# Sequence edits in an antibody Fv against an Enterococcus PepSY domain

The target is a PepSY domain-containing protein from Enterococcus, possibly only one domain of it. The site poses a mixed chemical problem. One part is a loop with its adjoining helix end, where exposed backbone groups sit beside a tyrosine and a proline. The other is a strand surface where isoleucine, leucine and tyrosine alternate with glutamine, lysine and glutamate. A binder must satisfy the polar backbone, cover the greasy patches and avoid stranding charge, all at once.

Structures and outcomes here are computed, not measured: a model's view of the interface supplies both, and no binding has been tested.

Target sequence: MKRILIGLALLIIFGHTTVGHTASFMNSKKISISVEEAVSIFQTEYPNTDITSLELDRSFGKYYYEIEGVDDSIEYKLTIDAKNKKVKNKEQELLDVEDQGSEQKKIDFSTIISTKQASKIAINHIGKGKTTDWKLDKNLSTTYWEVTVKKIGKTSKVSIDAISGKVLAVEEDD

Starting Fv, with the heavy chain (HC) as VH and the light chain (LC) as VL: VH: QVQLQQPGAELVKPGASVKLSCKASGYTLTSYYMHWVKQRPGHGLEWIGEINPVNGKTNYNEKIQKKATLTADKSSSTAFMQLSSLTSEDSAVYYCARGGPSSGFGVWGAGTTVTVSS VL: DILLTQSPAILSVSPGERVSFSCRASQSVNMFLHWYQQRTNGSPRLLIKYAIILESGIPSRFSGSGSGTDFTLSINSVESEDIANYYCQQTLVKPLTFGSGTKLEIK

Predicted structure:
Amino acid sequence: MKRILIGLALLIIFGHTTVGHTASFMNSKKISISVEEAVSIFQTEYPNTDITSLELDRSFGKYYYEIEGVDDSIEYKLTIDAKNKKVKNKEQELLDVEDQGSEQKKIDFSTIISTKQASKIAINHIGKGKTTDWKLDKNLSTTYWEVTVKKIGKTSKVSIDAISGKVLAVEEDD
Amino acid sequence: QVQLQQPGAELVKPGASVKLSCKASGYTLTSYYMHWVKQRPGHGLEWIGEINPVNGKTNYNEKIQKKATLTADKSSSTAFMQLSSLTSEDSAVYYCARGGPSSGFGVWGAGTTVTVSS
Amino acid sequence: DILLTQSPAILSVSPGERVSFSCRASQSVNMFLHWYQQRTNGSPRLLIKYAIILESGIPSRFSGSGSGTDFTLSINSVESEDIANYYCQQTLVKPLTFGSGTKLEIK
Repeated sequence: MKRILIGLALLIIFGHTTVGHTASFMNSKKISISVEEAVSIFQTEYPNTDITSLELDRSFGKYYYEIEGVDDSIEYKLTIDAKNKKVKNKEQELLDVEDQGSEQKKIDFSTIISTKQASKIAINHIGKGKTTDWKLDKNLSTTYWEVTVKKIGKTSKVSIDAISGKVLAVEEDD
Repeated sequence: QVQLQQPGAELVKPGASVKLSCKASGYTLTSYYMHWVKQRPGHGLEWIGEINPVNGKTNYNEKIQKKATLTADKSSSTAFMQLSSLTSEDSAVYYCARGGPSSGFGVWGAGTTVTVSS
Repeated sequence: DILLTQSPAILSVSPGERVSFSCRASQSVNMFLHWYQQRTNGSPRLLIKYAIILESGIPSRFSGSGSGTDFTLSINSVESEDIANYYCQQTLVKPLTFGSGTKLEIK
């Protein structure tokens, strides 16, 4: 799995101050549950755990949440159908000794911007397109959204500081 | 301090039901699954089942099908196990134990001795 | 159901000796195996979690090893307070199951 290292993306005077007006819908016909609901489903299944990543993407035309969380010994992964809330898969694995007890990877969902806000920021930065995939992760104490924006002939991944809304990086693929 | 408080003994007649309590203190009941374990005299330990106190979801050992019903009451911080249609085979110590869905059980109650006698 | 076979049924040792308890699973449980001590008239007490991890507050003379199907609990110098039954438990596959137990006696 590729990690995007977000080094010194030194750019910045351009804080994200503009609120978008005609937002594209975050809740497509294939995404009915929110990040908050998906997190609640994970925390109900695995009480007393810290969530370390969340991904909302599609596979064969259906959207799924994939959520990873840890306790002091185990990493849990839960796959949730984003339309009907059904749990599609559960995985668990013993943590390596180096990874046990690491609070640095914990995501605080009370401090982050929504997928709707992250999508507006990504589209405004790219200009045009449709958001299709979202990943929330934490690296070196920075919590960020990675938003995939598709337009004709191009796919862009926009990394956004999940707390401030600042654009950190853009990757383009053809 | 984390504790699970169980009554020490219950004497019941064959064919009756009994509802065993397990009161959690020193932690939030909904932070862990509650497990129940049976131990007959001179025998080992047998897992009865588990309950998630957040939503009441249960999983049972199929060998104990229709004997036990697990419930939890968040407001009283108490988990319950009802045993029905009791026979002498149900005379045992019954423990509640706290743990995750795949973890070892780090906190145990002292157990309730159920005696089924006419 | 995963069967856990503990052997021997009874271990009899002198104080200060090293003792080992065996637990064999009928199929792999990876590292999801735990060890308990139960003294006469007491509740089970978690000693070792996930095959090898010592539970907080347990004396360091206890240790665990193994993975997959073959697991060992060891006491490197037995003390009189260690007189008890010892049980293994797997938590990988439901129903959760316990071994039949090994009784430790002190000569």

Residues are numbered sequentially along each chain, not by an antibody scheme. In the starting model, HC Tyr33 hydrogen-bonds to the backbone of target Glu45 and covers target Pro47, while HC Asn52 hydrogen-bonds to the backbone of target Thr44. HC Pro101 rests against target Tyr46. On the strand side, LC Met31, Phe32 and Tyr50 cover target Ile74 and Leu94. Each variant below is compared with the current lead, which at first is this starting Fv.

## HC Gly100→Asn

This variant carries a single edit in CDR-H3, HC Gly100→Asn. It is predicted to stabilize the complex by a large margin and becomes the current lead.

Gly100 has no side chain and makes no steady contact with the target. Asn100 hydrogen-bonds to the backbone of target Pro47 and also lies against that residue. The likely reason is that a small polar amide supplies a partner for exposed loop backbone, which glycine cannot do with a side chain. Other contacts shift too. The backbones of HC Ser31 and HC Pro101 gain hydrogen bonds to target Asn48 and Tyr76, whereas HC Tyr32 and HC Ser102 lose theirs to Asn48 and Gln92, and LC Lys49 loses its salt bridge with target Asp72.

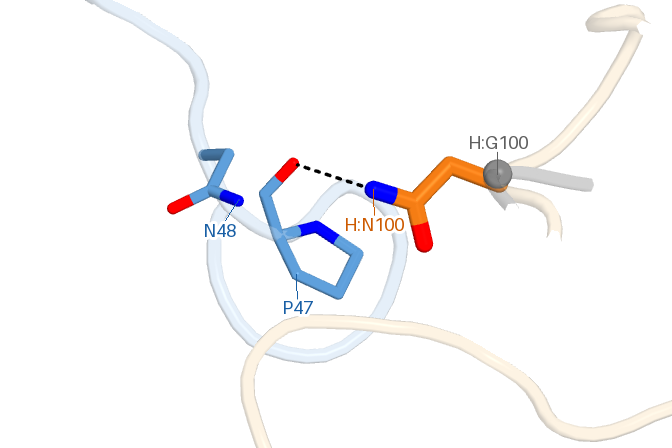
HC Gly100→Asn, with the old side chain in gray, the new one in orange and target residues Pro47 and Asn48 in blue. Each close-up shows one of several predicted models, with close polar atoms joined by dashes; the description keeps to bonds found in a majority of the models.

## LC Met31→Gln + LC Ile52→Met

Two light-chain edits come together here: LC Met31→Gln in CDR-L1 and LC Ile52→Met in CDR-L2. The pair is predicted to be beneficial, by a plain margin, and both edits are carried forward in the current lead.

Met31 lies against target Leu94, and Gln31 does the same, so the contact survives the change to a polar side chain. Residue 52 has no steady target contact as either isoleucine or methionine. The contacts therefore do not explain the gain, and nothing here separates the contribution of one edit from the other.

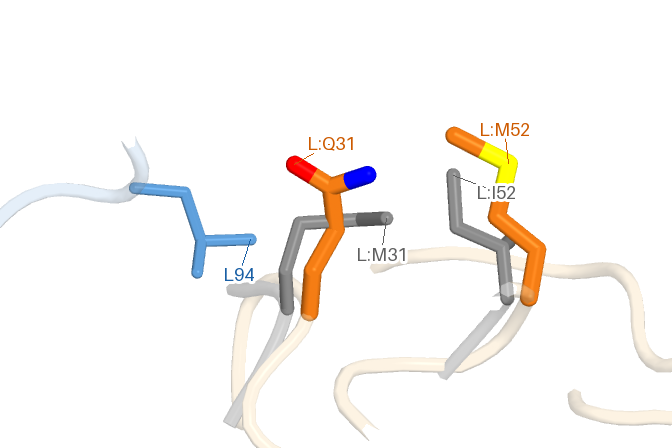
LC Met31→Gln and LC Ile52→Met, shown with target residue Leu94.

## HC Tyr32→His + HC Ser102→Phe

This variant joins HC Tyr32→His in CDR-H1 to HC Ser102→Phe in CDR-H3. The model calls the combination neutral, and the current lead stays in place.

Tyr32 makes only light contact with target Asn48, and His32 grazes Asn48 and Pro47 in much the same way. Ser102 lightly meets target Ile74 and Gln92, while Phe102 covers Tyr76 and Gln92 more fully. An aromatic ring can plausibly sit beside Tyr76, yet the added contact brings no predicted advantage. Because the edits arrive together, a small gain from one could be hiding a small loss from the other.

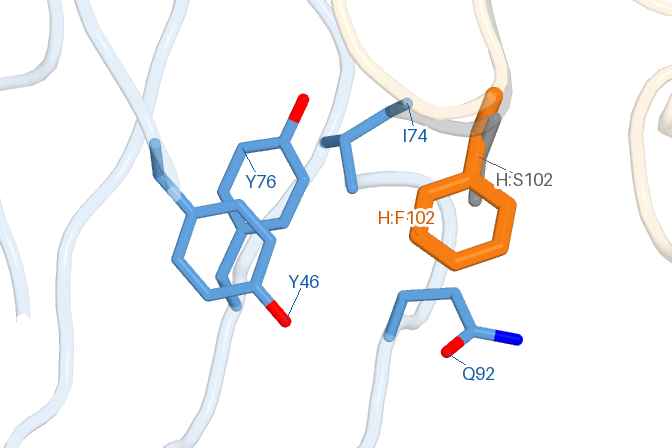
HC Ser102→Phe, shown with target residues Tyr46, Ile74, Tyr76 and Gln92.

## HC Asn100→Gln + HC Ser102→Pro

Both edits fall in CDR-H3: HC Asn100→Gln and HC Ser102→Pro. Predicted binding is much weaker, so neither is kept.

In the current lead, Asn100 hydrogen-bonds to the backbone of target Pro47. Gln100 keeps the amide but is one carbon longer, and it lies against Tyr46 instead, without that hydrogen bond. Pro102 gains contact with Ile74, Tyr76 and Gln92. Between them, HC Pro101 loses both its packing against Tyr46 and its backbone hydrogen bond to Tyr76. The lost polar contacts probably outweigh the new surface, though the two edits cannot be judged separately.

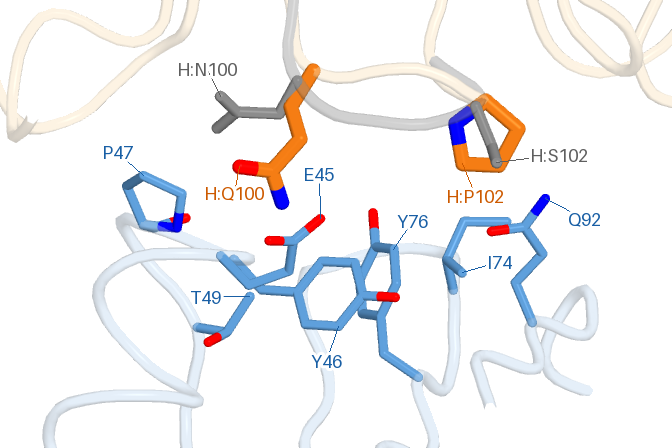
HC Asn100→Gln and HC Ser102→Pro, shown with target residues Glu45, Tyr46, Pro47, Thr49, Ile74, Tyr76 and Gln92.

## HC Pro101→Trp

The single edit is HC Pro101→Trp, in CDR-H3. It is predicted to destabilize the complex severely, and the current lead is unchanged.

Pro101 rests against target Tyr46, and its backbone hydrogen-bonds to target Tyr76. With Trp101 the model no longer settles on a reliable placement, so there are no new contacts to interpret. Tryptophan is far larger than proline and lacks its rigid ring, and either difference could disturb this part of the loop.

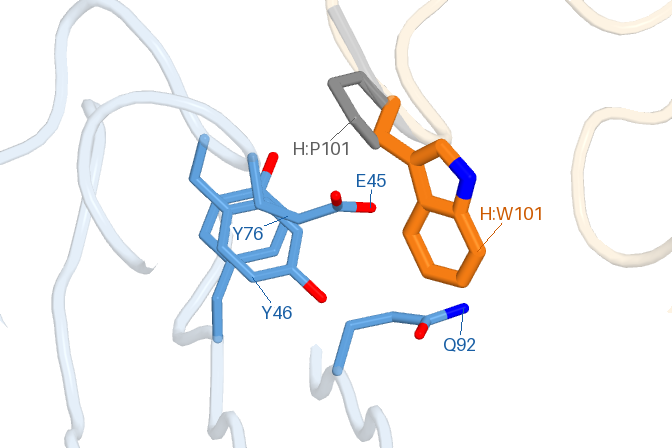
HC Pro101→Trp, shown with target residues Glu45, Tyr46, Tyr76 and Gln92.

## HC Pro101→Ser + HC Ser102→Arg

Here HC Pro101→Ser is paired with HC Ser102→Arg, at neighboring positions in CDR-H3. The variant is much less likely to bind, by the model, and is set aside.

The current lead has Pro101 against Tyr46, with its backbone bonded to Tyr76, and Ser102 in light contact with Ile74 and Gln92. The variant has no trustworthy modelled pose, so the fate of these contacts is unknown. Serine gives up proline's greasy, rigid ring, and arginine brings a positive charge next to a partly greasy patch. Either change may contribute, but this pair cannot say which.

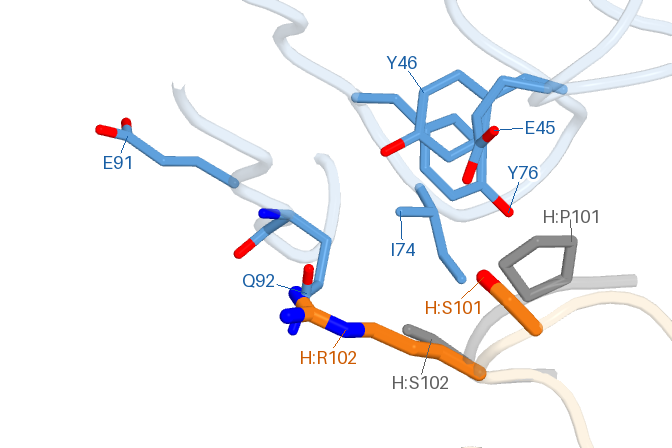
HC Pro101→Ser and HC Ser102→Arg, laid onto the earlier design's pose with target residues Glu45, Tyr46, Ile74, Tyr76, Glu91 and Gln92.

## HC Pro101→Met + LC Tyr50→Trp

This variant changes both chains, with HC Pro101→Met in CDR-H3 and LC Tyr50→Trp in CDR-L2. The pair is predicted to be strongly deleterious, and the current lead stands.

Before the edits, Pro101 contacts Tyr46 and Tyr76 as described above, and LC Tyr50 covers target Ser73, Ile74 and Leu94. Afterward the model offers no dependable pose for either new side chain. Methionine is greasy but flexible, so it keeps proline's hydrophobic character without its rigidity. That may matter, but the light-chain edit could equally be responsible.

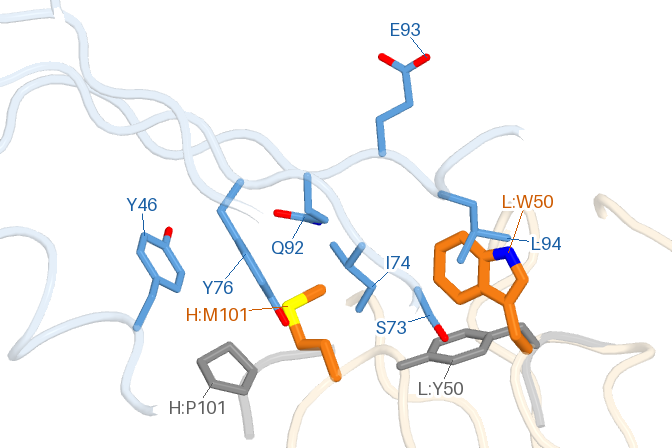
LC Tyr50→Trp and HC Pro101→Met, laid onto the earlier design's pose with target residues Tyr46, Ser73, Ile74, Tyr76, Gln92, Glu93 and Leu94.

## HC Ser31→Tyr + HC Tyr32→Asn

Two adjacent CDR-H1 edits are made, HC Ser31→Tyr and HC Tyr32→Asn. Together they are predicted to impair binding badly, and they are not carried forward.

In the current lead, Ser31 touches target Pro47 and Asn48 lightly, and Tyr32 touches Asn48. These are minor contacts, and the variant yields no pose firm enough to show what replaces them. The contacts do not explain so large a loss. The edits in effect move an aromatic ring one position along the loop, and which half of the swap matters remains open.

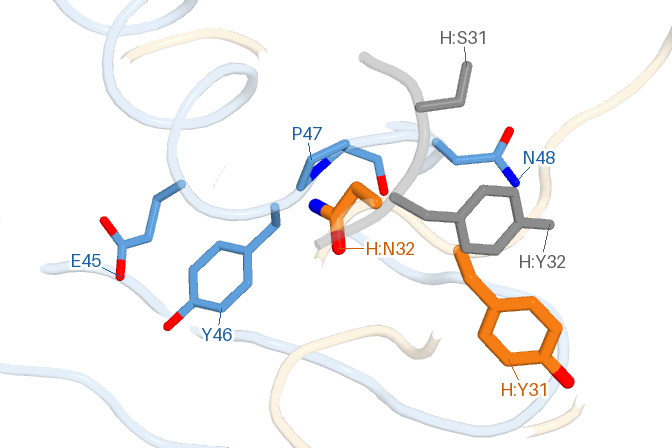
HC Ser31→Tyr and HC Tyr32→Asn, laid onto the earlier design's pose with target residues Glu45, Tyr46, Pro47 and Asn48.

## HC Asn100→Gly + LC Leu92→Phe

This variant returns CDR-H3 to glycine through HC Asn100→Gly and adds LC Leu92→Phe in CDR-L3. Predicted binding is weaker, by a plain margin, and the current lead keeps both original residues.

Gly100 no longer supplies the hydrogen bond to the backbone of Pro47, and the backbone bond from HC Pro101 to Tyr76 disappears as well. On the light chain, Leu92 only brushes target Gln92, whereas Phe92 covers it and adds a backbone hydrogen bond. The new light-chain contacts do not rescue the variant. The loss of the asparagine amide is a reasonable explanation, in keeping with the earlier single edit at this position, but the pairing leaves some doubt.

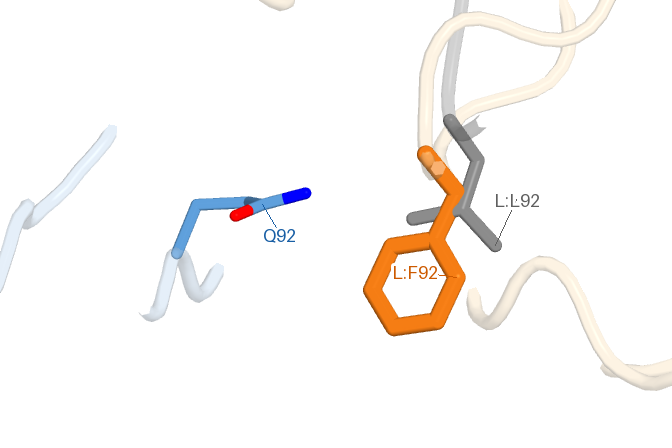
LC Leu92→Phe, shown with target residue Gln92.

## HC Thr30→Ser + HC Tyr32→Trp

Both edits lie in CDR-H1: HC Thr30→Ser and HC Tyr32→Trp. The variant is predicted to destabilize the complex greatly, leaving the current lead as it was.

Position 30 makes the same slight contact with target Pro47 before and after. Trp32 touches Pro47 and Asn48 where Tyr32 touched only Asn48, and HC Ser102 gains a hydrogen bond to Gln92. Nothing in these contacts accounts for the drop. Trp32 is bulkier and may fit the loop poorly, but that is conjecture.

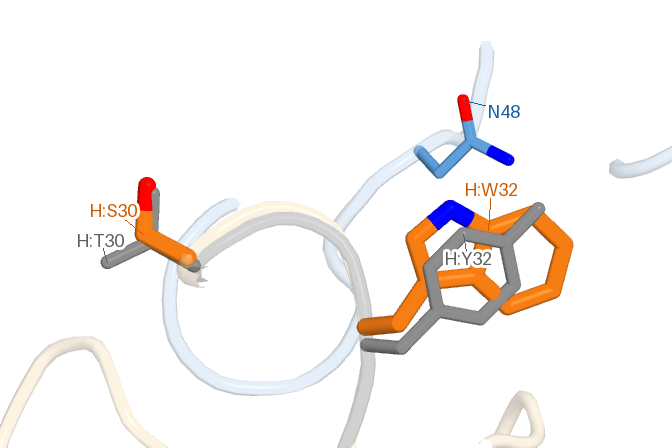
HC Tyr32→Trp and HC Thr30→Ser, shown with target residue Asn48.

## HC Val54→Ile + HC Gly104→Ala

The edits are HC Val54→Ile in CDR-H2 and HC Gly104→Ala in CDR-H3. This pair is predicted to improve binding by a plain margin, and both changes enter the current lead.

Val54 lies against target Thr44. Ile54, one carbon larger, still covers Thr44 and now reaches Pro47 too. Position 104 makes no steady target contact in either form. The extra greasy contact at position 54 is a plausible source of the gain, though an indirect effect of Ala104 on the loop cannot be excluded.

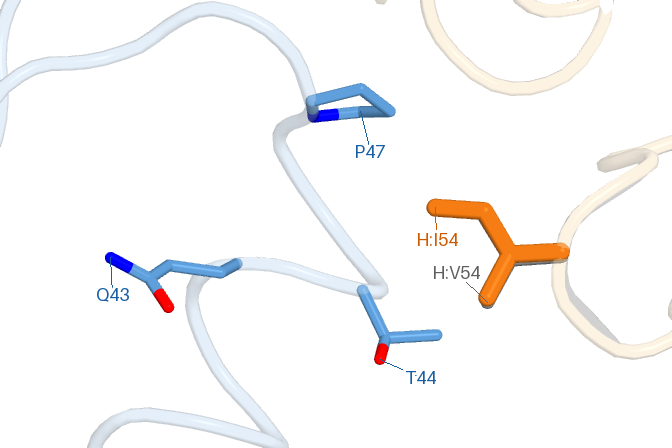
HC Val54→Ile, shown with target residues Gln43, Thr44 and Pro47.

## HC Pro101→Ser + HC Ser102→Pro

This CDR-H3 variant exchanges two neighbors, HC Pro101→Ser and HC Ser102→Pro. It is predicted to be severely deleterious, and the current lead remains.

Ser101 keeps only a slight contact with Tyr76, losing the packing against Tyr46 and the backbone hydrogen bond. Pro102 covers Ile74, Tyr76 and Gln92, so the greasy ring has in effect moved one position along. On the light chain, Phe32 loses contact with target Glu93, and Leu92 with Gln92. The new contacts evidently do not compensate in the model, perhaps because proline's rigid ring is needed at 101.

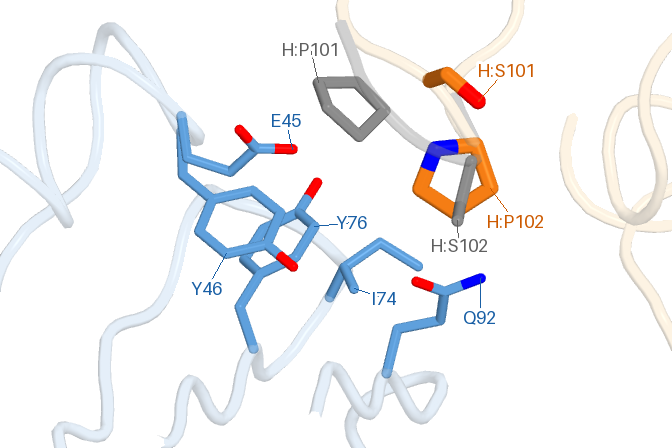
HC Ser102→Pro and HC Pro101→Ser, shown with target residues Glu45, Tyr46, Ile74, Tyr76 and Gln92.

## HC Ser102→Lys

One CDR-H3 edit is tested alone, HC Ser102→Lys. By the model, the variant is far less likely to bind, and serine stays.

Ser102 is small and neutral, in light contact with Ile74 and Gln92. Lys102 has no reliably modelled position, so any contact with the nearby glutamates is unconfirmed. A plausible cause is the cost of placing a long, charged side chain beside a partly greasy surface.

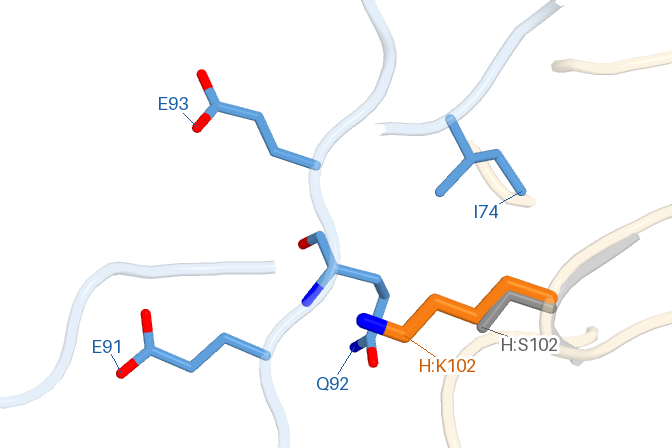
HC Ser102→Lys, laid onto the earlier design's pose with target residues Ile74, Glu91, Gln92 and Glu93.

## HC Ile54→Gln + HC Ser102→Trp

This variant combines HC Ile54→Gln in CDR-H2 with HC Ser102→Trp in CDR-H3. Predicted binding is plainly weaker, and the current lead holds.

Gln54 still lies against Thr44 but gives up Pro47, as might be expected when a greasy side chain becomes polar. Trp102 spreads over Tyr46, Tyr76 and Gln92. HC Tyr32 also regains a hydrogen bond to Asn48, while LC Leu92 loses its contact with Gln92. More contact overall does not bring a better prediction, and the fault cannot be assigned to one edit.

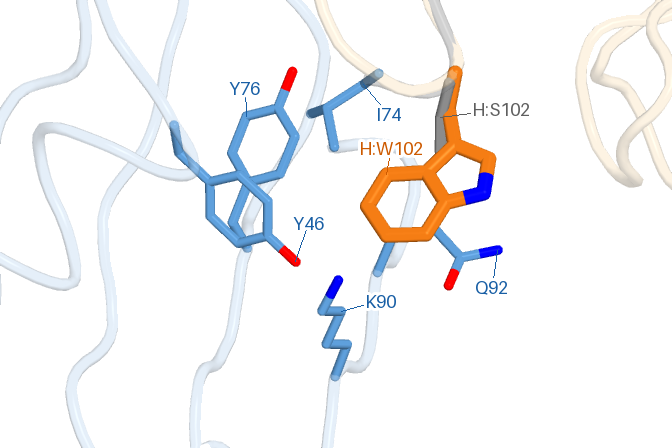
HC Ser102→Trp, shown with target residues Tyr46, Ile74, Tyr76, Lys90 and Gln92.

## HC Asn55→Trp

The edit is HC Asn55→Trp, alone in CDR-H2. It is predicted to impair binding by a plain margin, and asparagine is retained.

Asn55 lies against target Thr44. Trp55 does so too and adds a hydrogen bond to Thr44, but LC Leu92 loses its contact with Gln92. The local contacts look better, so they do not explain the result; the bulk of tryptophan may carry a cost elsewhere.

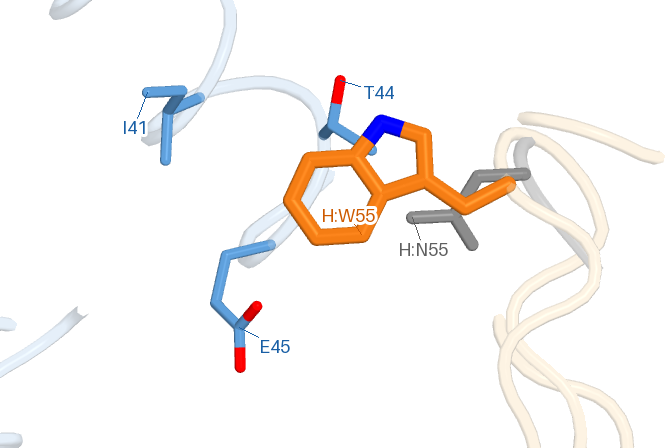
HC Asn55→Trp, shown with target residues Ile41, Thr44 and Glu45.

## The final design

The best design overall is the lead formed by HC Val54→Ile + HC Gly104→Ala, which also carries HC Gly100→Asn, LC Met31→Gln and LC Ile52→Met. Its predicted binding is much stronger than that of the starting Fv, and its interface is modelled with confidence.

Final Fv: VH: QVQLQQPGAELVKPGASVKLSCKASGYTLTSYYMHWVKQRPGHGLEWIGEINPINGKTNYNEKIQKKATLTADKSSSTAFMQLSSLTSEDSAVYYCARGNPSSAFGVWGAGTTVTVSS VL: DILLTQSPAILSVSPGERVSFSCRASQSVNQFLHWYQQRTNGSPRLLIKYAMILESGIPSRFSGSGSGTDFTLSINSVESEDIANYYCQQTLVKPLTFGSGTKLEIK

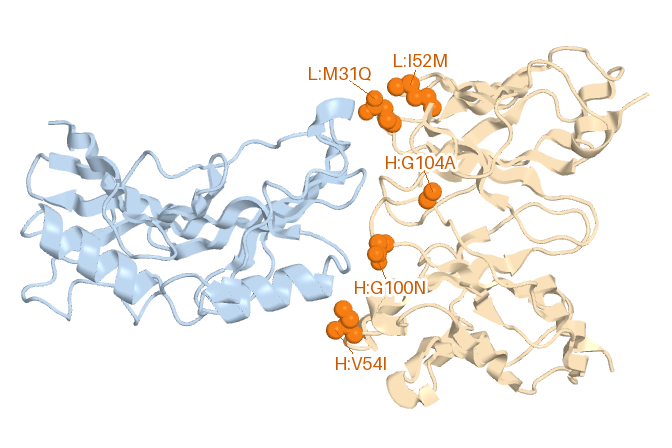
The whole final complex, with the target in pale blue, the binder in pale orange and the side chains that differ from the start as orange spheres.

## What this target wants from a binder

The predictions favor a polar group that meets the exposed loop backbone. HC Asn100 does this at Pro47, and its single edit from glycine gives the clearest gain. Glycine and the longer glutamine both accompany losses, though each arrives with a second edit. HC Tyr33 and HC Asn52 make similar bonds to the backbones of Glu45 and Thr44; neither was varied, so their importance is inferred from the model alone.

Beside these bonds, the loop appears to suit compact, greasy contact. HC Pro101 serves Tyr46 and Tyr76, and every replacement tried there is far worse, with tryptophan the only one tested alone. HC Ile54 covers Thr44 and Pro47 and seems preferable to valine or glutamine, with doubt because other edits came along. At HC 55, asparagine is favored over tryptophan.

At HC 102 the predictions favor small, neutral serine. Lysine alone is strongly disfavored, and arginine fails in company. Phenylalanine is tolerated in a pair, while proline and tryptophan appear only in weaker variants. On the strand side, LC Phe32 and Tyr50 supply aromatic cover for Ile74, with LC Gln31 beside Leu94. HC Lys57 sits near target Lys90, a like-charge pairing that remains untested.

The main things to avoid are positive charge at HC 102, replacement of HC Pro101, and bulk added only to gain contact. Several variants here touch more of the target and are still predicted to bind less well.